Nanobody variants against ribosomal protein bS20

The target was bS20, a protein of the small subunit of the bacterial ribosome. Its site was a largely helical surface that mixed hydrophobic side chains with polar and charged ones.

Target sequence: MANHASALKRHRQSQKRRDRNRAIKSSIRTAIKGAKADIEEGKLAEAKESLRVAERMLAKAASKGVVPKRAARRNVSRLAKKFNSMTKKTKK

Starting nanobody (VHH) sequence: QLQLVESGGGLVQAGGSMRLSCAASGSVRNRLRGWHRQAPGKQRELVAAINRPLEFEDDSVKGRFTISRDNTKNTVYLQMNSLKVEDTAVYYCARKRFGQRKGNYWGQGTQVTVSS

Backbone model:
């Protein structure tokens, strides 16, 4: 019973972690959506940049333990395959 | 209407520091923001991006450049330290907009010139 203040502190820290993880996941979704849109529009330079952004943000989220490393790699691989398909159509 | 205005560019000696600002009018909260640069005769390249709490700087400037954002002023910054002559370029800030053909909003650019 003497640790009531410590229990409150642990509760606040847990809420901060959940909020940060939610924000990180939202940032990842935004980056992935942006890369998909650029690839679908066929703009090579923009798609290359957006893919790089998504890759780096997925890697950071995985290093922070917010997403599993395997899921991050899978998302990057899917985006890279879409990008490569687009570059084959635009290669001249 | 979203408008992006870059400021803070100019002439600086190699090894020096400079801070660029990108003020936005309109709603840019919870949007991907970035800095790009284009040297004469070269393609525009991504320098840094931020969508809080995540941010990154390109490997070519990592450790020297830092992107940050002031949510109260709707402003994104690029702190540039240990500047090199190869950092000379026009710097543009950008905001990604999804679901439209052109996806990005660009500012007019600010010139950064690093002299040896």
């Amino acid at each position: 019973m003497a640790n009531h203040a410590s229990a409150l502190k642990r509760h606040r820290q847990s809420q901060k972690r959940r909020d940060r993880n939610r924000a990180i996941k939202s940032s990842i979704r935004t980056a992935i959506k942006g890369a998909k849109a650029d690839i679908e529009e066929g703009k090579l330079a923009e798609a290359k940049e957006s893919l790089r952004v998504a890759e780096r943000m997925l890697a950071k989220a995985a290093s922070k333990g917010v997403v599993p490393k395997r899921a991050a790699r899978r998302n990057v691989s899917r985006l890279a395959k879409k990008f490569n398909s687009m570059t084959k159509k635009t290669k001249k | 209407q979203l408008q992006l205005v870059e400021s803070g560019g100019g002439l600086v000696q190699a090894g020096g520091s400079m801070r660029l600002s990108c003020a936005a009018s309109g709603s840019v909260r919870n949007r991907l923001r970035g800095w790009h640069r284009q040297a004469p005769g070269k393609q525009r390249e991504l320098v840094a991006a931020i969508n809080r709490p995540l941010e990154f700087e390109d490997d070519s400037v990592k450790g020297r450049f830092t992107i940050s954002r002031d949510n109260t002023k709707n402003t994104v910054y690029l702190q540039m330290n240990s500047l090199k002559v190869e950092d000379t370029a026009v710097y543009y800030c950008a905001r990604k907009r999804f679901g439209q053909r052109k996806g990005n909003y660009w500012g007019q650019g600010t010139q950064v010139t690093v002299s040896s």

Binding was never measured; all structures and outcomes here came from computational prediction. Residues are numbered sequentially along each chain, not by an antibody scheme. Each mutant of the binder was made from the current lead, initially the starting design, and compared with it.

K96R changed a CDR3 lysine that formed a salt bridge with target D38 and a hydrogen bond with target S50. With this edit, the binder was predicted to bind just as tightly. Arginine kept the bridge and exchanged the hydrogen bond for a bridge to target E49, probably an even trade. The edit was not kept.

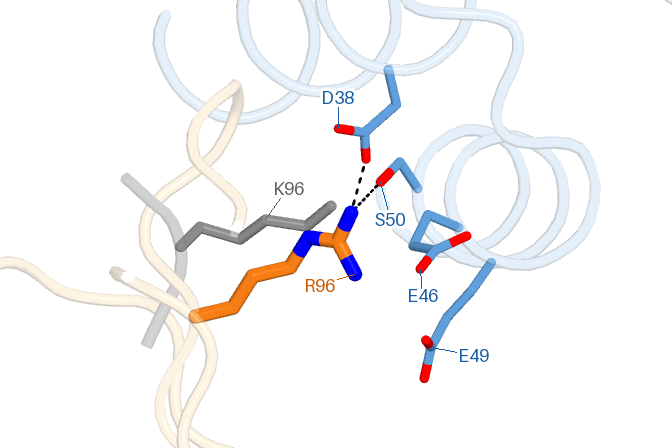
K96R is shown with the old side chain in gray, the new one in orange, and target D38, E46, E49 and S50 in blue. Each close-up shows one of several predicted models, with close polar atoms joined by dashes; some don't hold up in repeat predictions, and the text doesn't count them.

R101S shortened a CDR3 residue that only grazed target E41 and K43. The edit seemed not to matter for predicted binding and was dropped. Serine lay against target A37 and hydrogen-bonded to target E41, while binder A49 and K96 gained packing, so added contacts alone did not ensure an improvement.

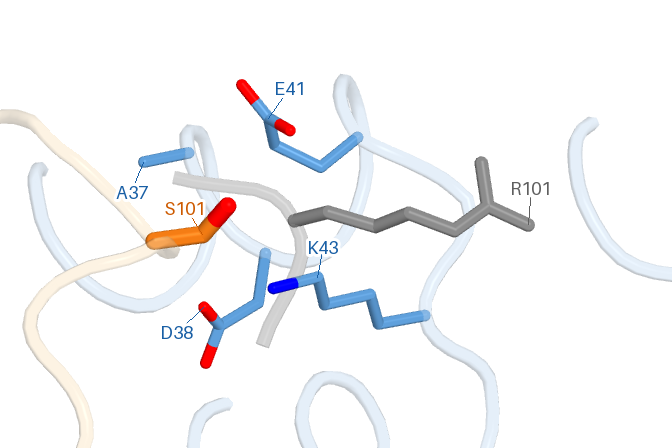
R101S is shown near target A37, D38, E41 and K43, with the old binder laid onto the new pose.

Q100P replaced the neighbouring glutamine, which scarcely reached target E41. The prediction left binding no different, and the current lead stayed. The proline backbone hydrogen-bonded to target K43, apparently too peripheral a contact to matter.

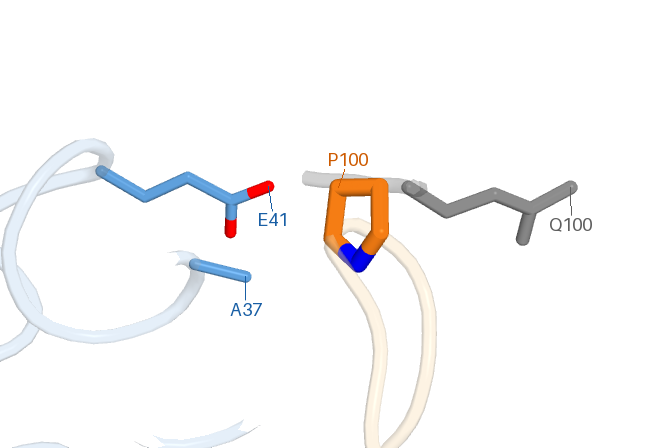
Q100P is shown beside target A37 and E41.

I50W and R101W put tryptophans in CDR2 and CDR3, where I50 had brushed target M57 and R101 had brushed target E41 and K43. With both, the binder was predicted to bind far less tightly, and the pair was discarded. This mutant could not be placed reliably on the target. Excess bulk may have been responsible, but neither edit could be singled out.

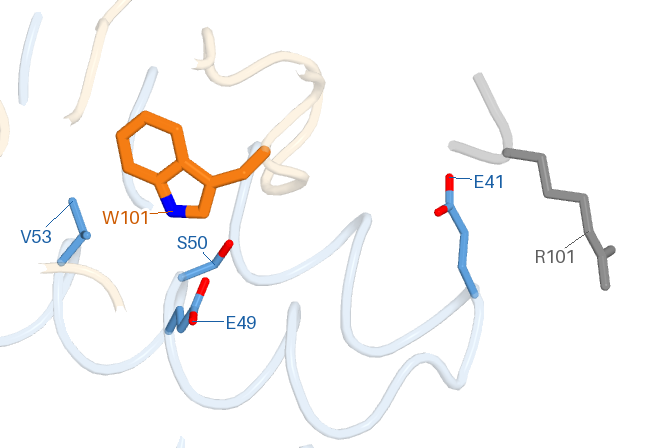
R101W is shown near target E41, E49, S50 and V53, with the mutant laid onto the earlier design's pose.

P53A changed a CDR2 proline that rested on target A23 and I24. The edit seemed to help predicted binding, and this mutant became the current lead. Alanine kept both contacts and added a backbone hydrogen bond to target S27. Removing the proline ring frees a backbone amide and loosens the chain, which plausibly suited this version of the loop.

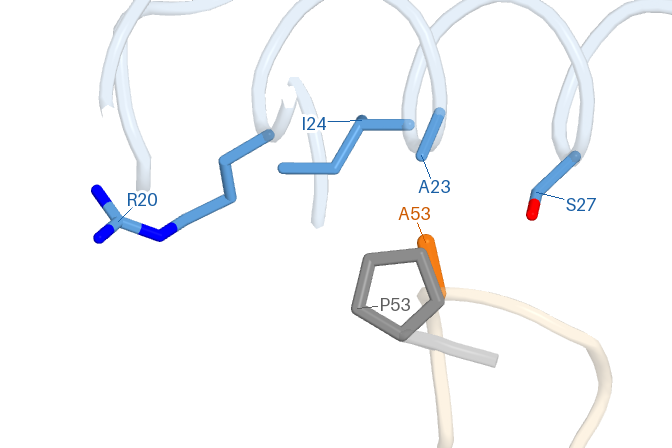
P53A is shown with target R20, A23, I24 and S27.

L54I altered a CDR2 leucine nestled among target I24, S27, M57, K60 and K64. On this prediction, the edit would weaken binding, so leucine stayed. Isoleucine reached only target M57 and K60, and the pose shifted. Binder N51 lost its packing and A53 its hydrogen bond, suggesting that branching close to the backbone unseated the loop.

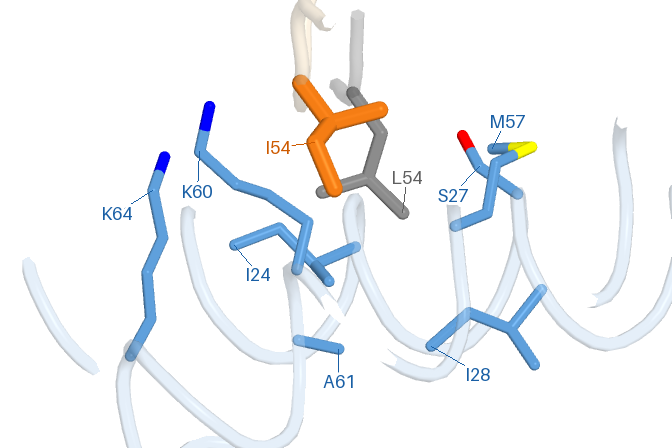
L54I is shown among target I24, S27, M57, K60 and K64.

A53G and E55S came together in CDR2. A53 had touched target A23 and I24 and bonded to target S27, while E55 held target K60 by a backbone hydrogen bond and a salt bridge. With these edits, the modelled binder appeared to bind about as tightly, and neither was kept. Glycine made only faint contact, and serine retained just the backbone bond. The salt bridge was perhaps dispensable, though the edits could have offset each other.

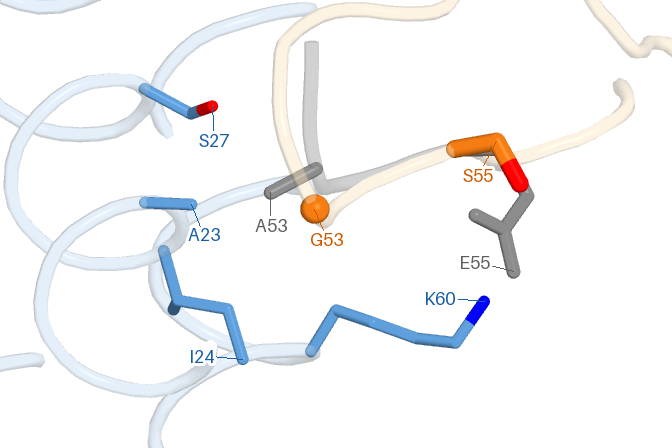
A53G and E55S are shown with target A23, I24, S27 and K60.

R101Q replaced the CDR3 arginine, which now only skimmed target K43. The edit seemed to make no difference to computed binding and was left out. Glutamine was equally remote, although binder K96 gained a salt bridge to target E49. As with serine, the result suggested that the arginine contributed little.

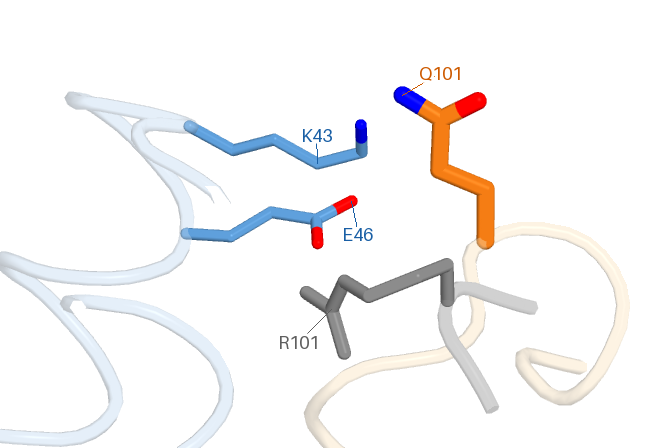
R101Q is shown near target K43 and E46, with the old binder laid onto the new pose.

N51H and F56V changed two CDR2 residues. N51 had hydrogen-bonded to target S27 and leaned on target M57, while F56 covered target V53, R56 and M57. The pair was predicted to strengthen binding, and both edits entered the current lead. Histidine still bonded to target S27 and added packing and a hydrogen bond with target T30, and valine kept target R56 and M57. Binder A49 took over from L32 against target V53, and binder R52 met target S26. The wider polar network or the smaller residue at 56 may have improved the fit, but no mutant separated them.

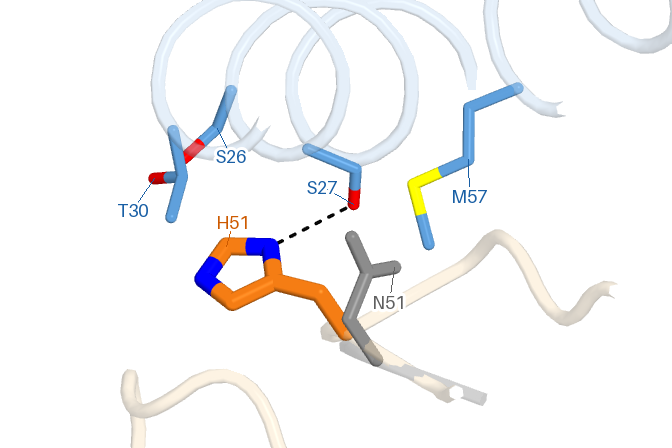
N51H is shown with target S26, S27, T30 and M57.

F98L replaced a CDR3 ring that lay against target T30 and G34. With leucine, the binder was expected to bind less tightly, so F98 remained. Leucine contacted target S27, T30, A31 and M57 instead. Binder V56 and K96 gained contacts, but L46, A49 and A53 lost some. A flat ring probably suited the helix surface left open by target G34, which has no side chain.

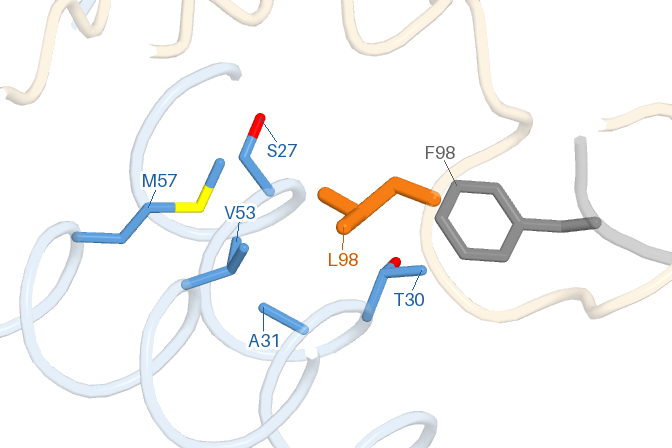
F98L is shown near target S27, T30, A31, V53 and M57, with the old binder laid onto the new pose.

V56Q put a polar side chain where the CDR2 valine met target R56 and M57. The edit seemed to hurt predicted binding severely and was rejected. Glutamine hydrogen-bonded to target R56 but left target M57. Both phenylalanine and valine had covered that methionine, so the loss of hydrophobic contact was a likely cause.

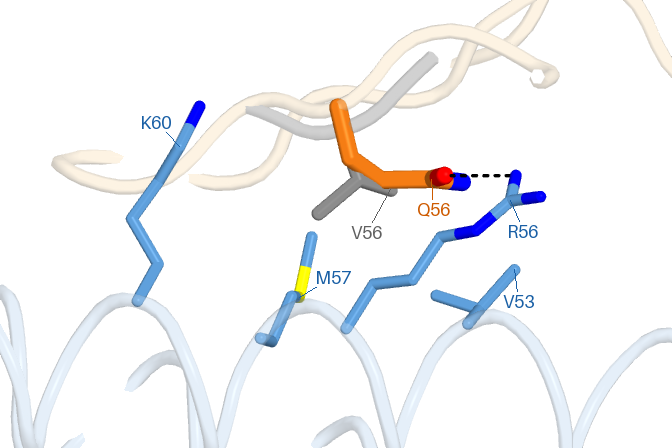
V56Q is shown with target V53, R56, M57 and K60.

R52Y changed the binder's CDR2 arginine, which touched target A23 and hydrogen-bonded to target S26. On this prediction, binding would be far weaker, and arginine was retained. Tyrosine hardly engaged target A23, S26 or S27, and binder L46 and A53 lost packing. The rigid ring presumably could not follow the helix as the flexible arginine had.

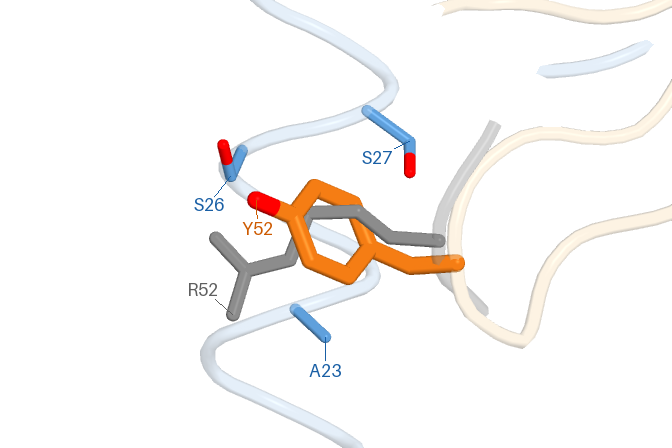
Binder R52Y is shown with target A23, S26 and S27.

A49V and I50Y enlarged adjacent CDR2 residues, of which A49 sat against target V53 and I50 just reached target M57. With both, the modelled binder appeared to bind less tightly, and they were set aside. Neither new residue held a steady target contact. Binder L46, R52 and A53 lost contacts, while V56, K96 and F98 gained some. Added bulk at either position may have disturbed the base of the loop.

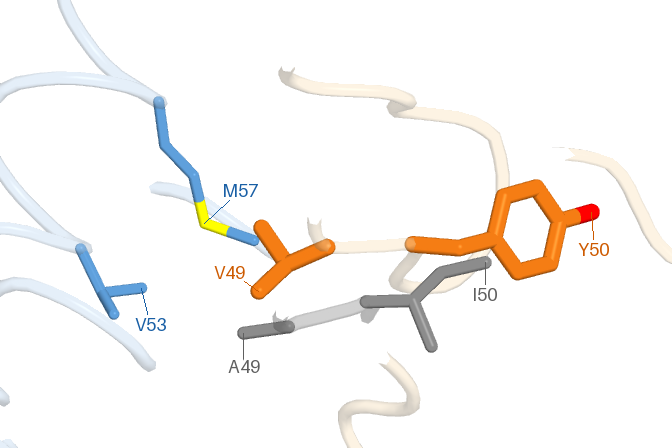
A49V and I50Y are shown with target V53 and M57.

A53P restored the starting proline where alanine touched target A23 and I24, by now without its bond to target S27. The edit seemed to help predicted binding greatly, and this mutant became the current lead. Proline touched the same residues, but in the binder framework H36 and R44 now pressed on target E49 in place of L46, and Q43 hydrogen-bonded to target K48. Binder R52 lost its contact with target A23 and its bond to target S26. Since alanine had been favored alongside N51 and F56, proline's stiffness probably paid off only in the loop carrying H51 and V56.

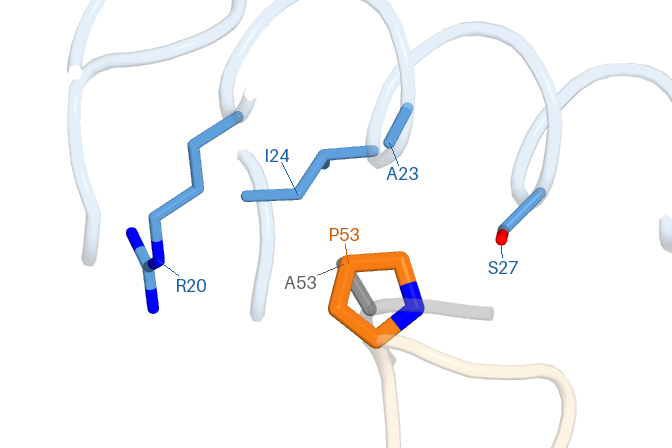
A53P is shown with target R20, A23, I24 and S27.

V56W and K96Q edited CDR2 and CDR3 together. V56 had contacted target R56, M57 and K60, while K96 lay on target G34 and paired with target D38. The prediction made binding far weaker, and the current lead stayed. No dependable pose emerged. Crowding by tryptophan, loss of the salt bridge, or both could have been responsible.

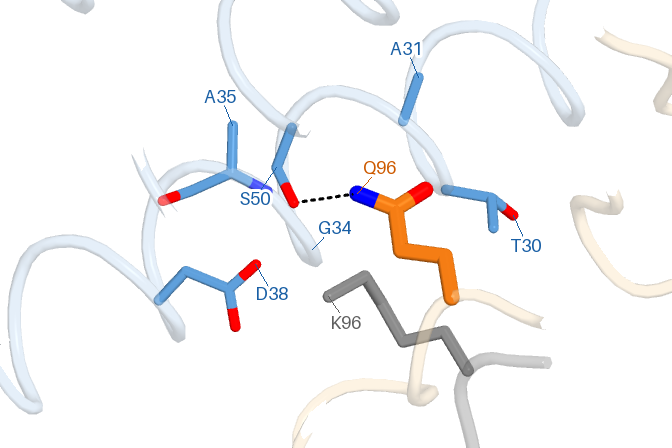
K96Q is shown with target T30, A31, G34, A35, D38 and S50.

E57Y replaced a CDR2 glutamate in marginal contact with target R56. With tyrosine, the binder was predicted to bind about as tightly, and the edit was not adopted. The new contact was just as marginal, which probably explained the tolerance. Binder L54 gained packing with target K64, while binder D59 lost its salt bridge to target R52.

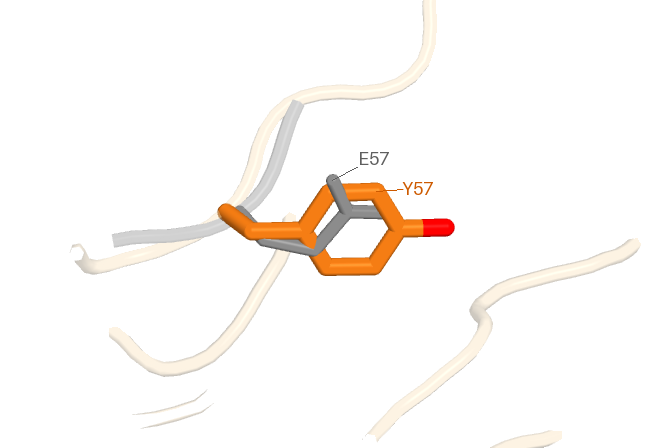
E57Y is shown with no target residue close enough to be drawn.

The best design overall was the A53P mutant, which differed from the start only by N51H and F56V. It was predicted to bind far better than the starting design, and its interface was modelled with confidence.

Final sequence: QLQLVESGGGLVQAGGSMRLSCAASGSVRNRLRGWHRQAPGKQRELVAAIHRPLEVEDDSVKGRFTISRDNTKNTVYLQMNSLKVEDTAVYYCARKRFGQRKGNYWGQGTQVTVSS

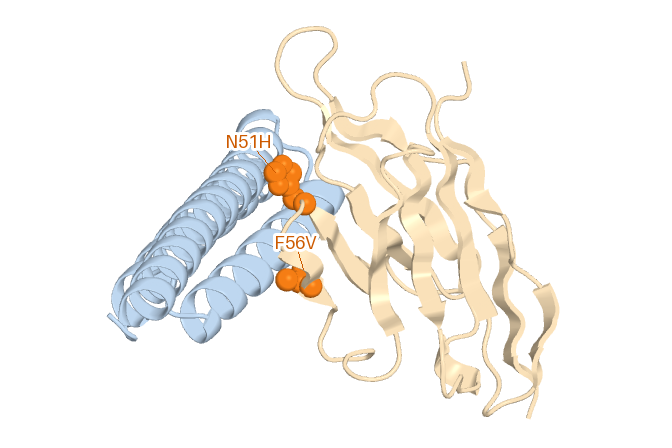
The whole final complex is shown with the target in pale blue, the binder in pale orange, and the side chains changed by N51H and F56V as orange spheres.

The predictions favored a binder whose CDR2 fitted closely against the target's helices. That meant H51 hydrogen-bonding to target S27 and touching target T30, arginine over tyrosine at binder position 52, and leucine at 54 spanning target I24 and M57. Position 56 did best with a compact hydrophobic residue against target M57, though valine's gain was seen only together with H51. With that pair in place, proline was strongly preferred to alanine at 53.

In CDR3, the predictions favored an aromatic ring at 98 over target G34, and accepted either lysine or arginine at 96 opposite target D38. The modelled framework added polar contacts that no edit tested directly, including binder H36 and R44 with target E49, and binder D59 with target R52 and R56. Binder positions 57, 100 and 101 tolerated the single edits tried, without gain. The predictions argued against isoleucine at 54, glutamine at 56 and leucine at 98, and against the paired edits that added bulk at 49, 50 or 56.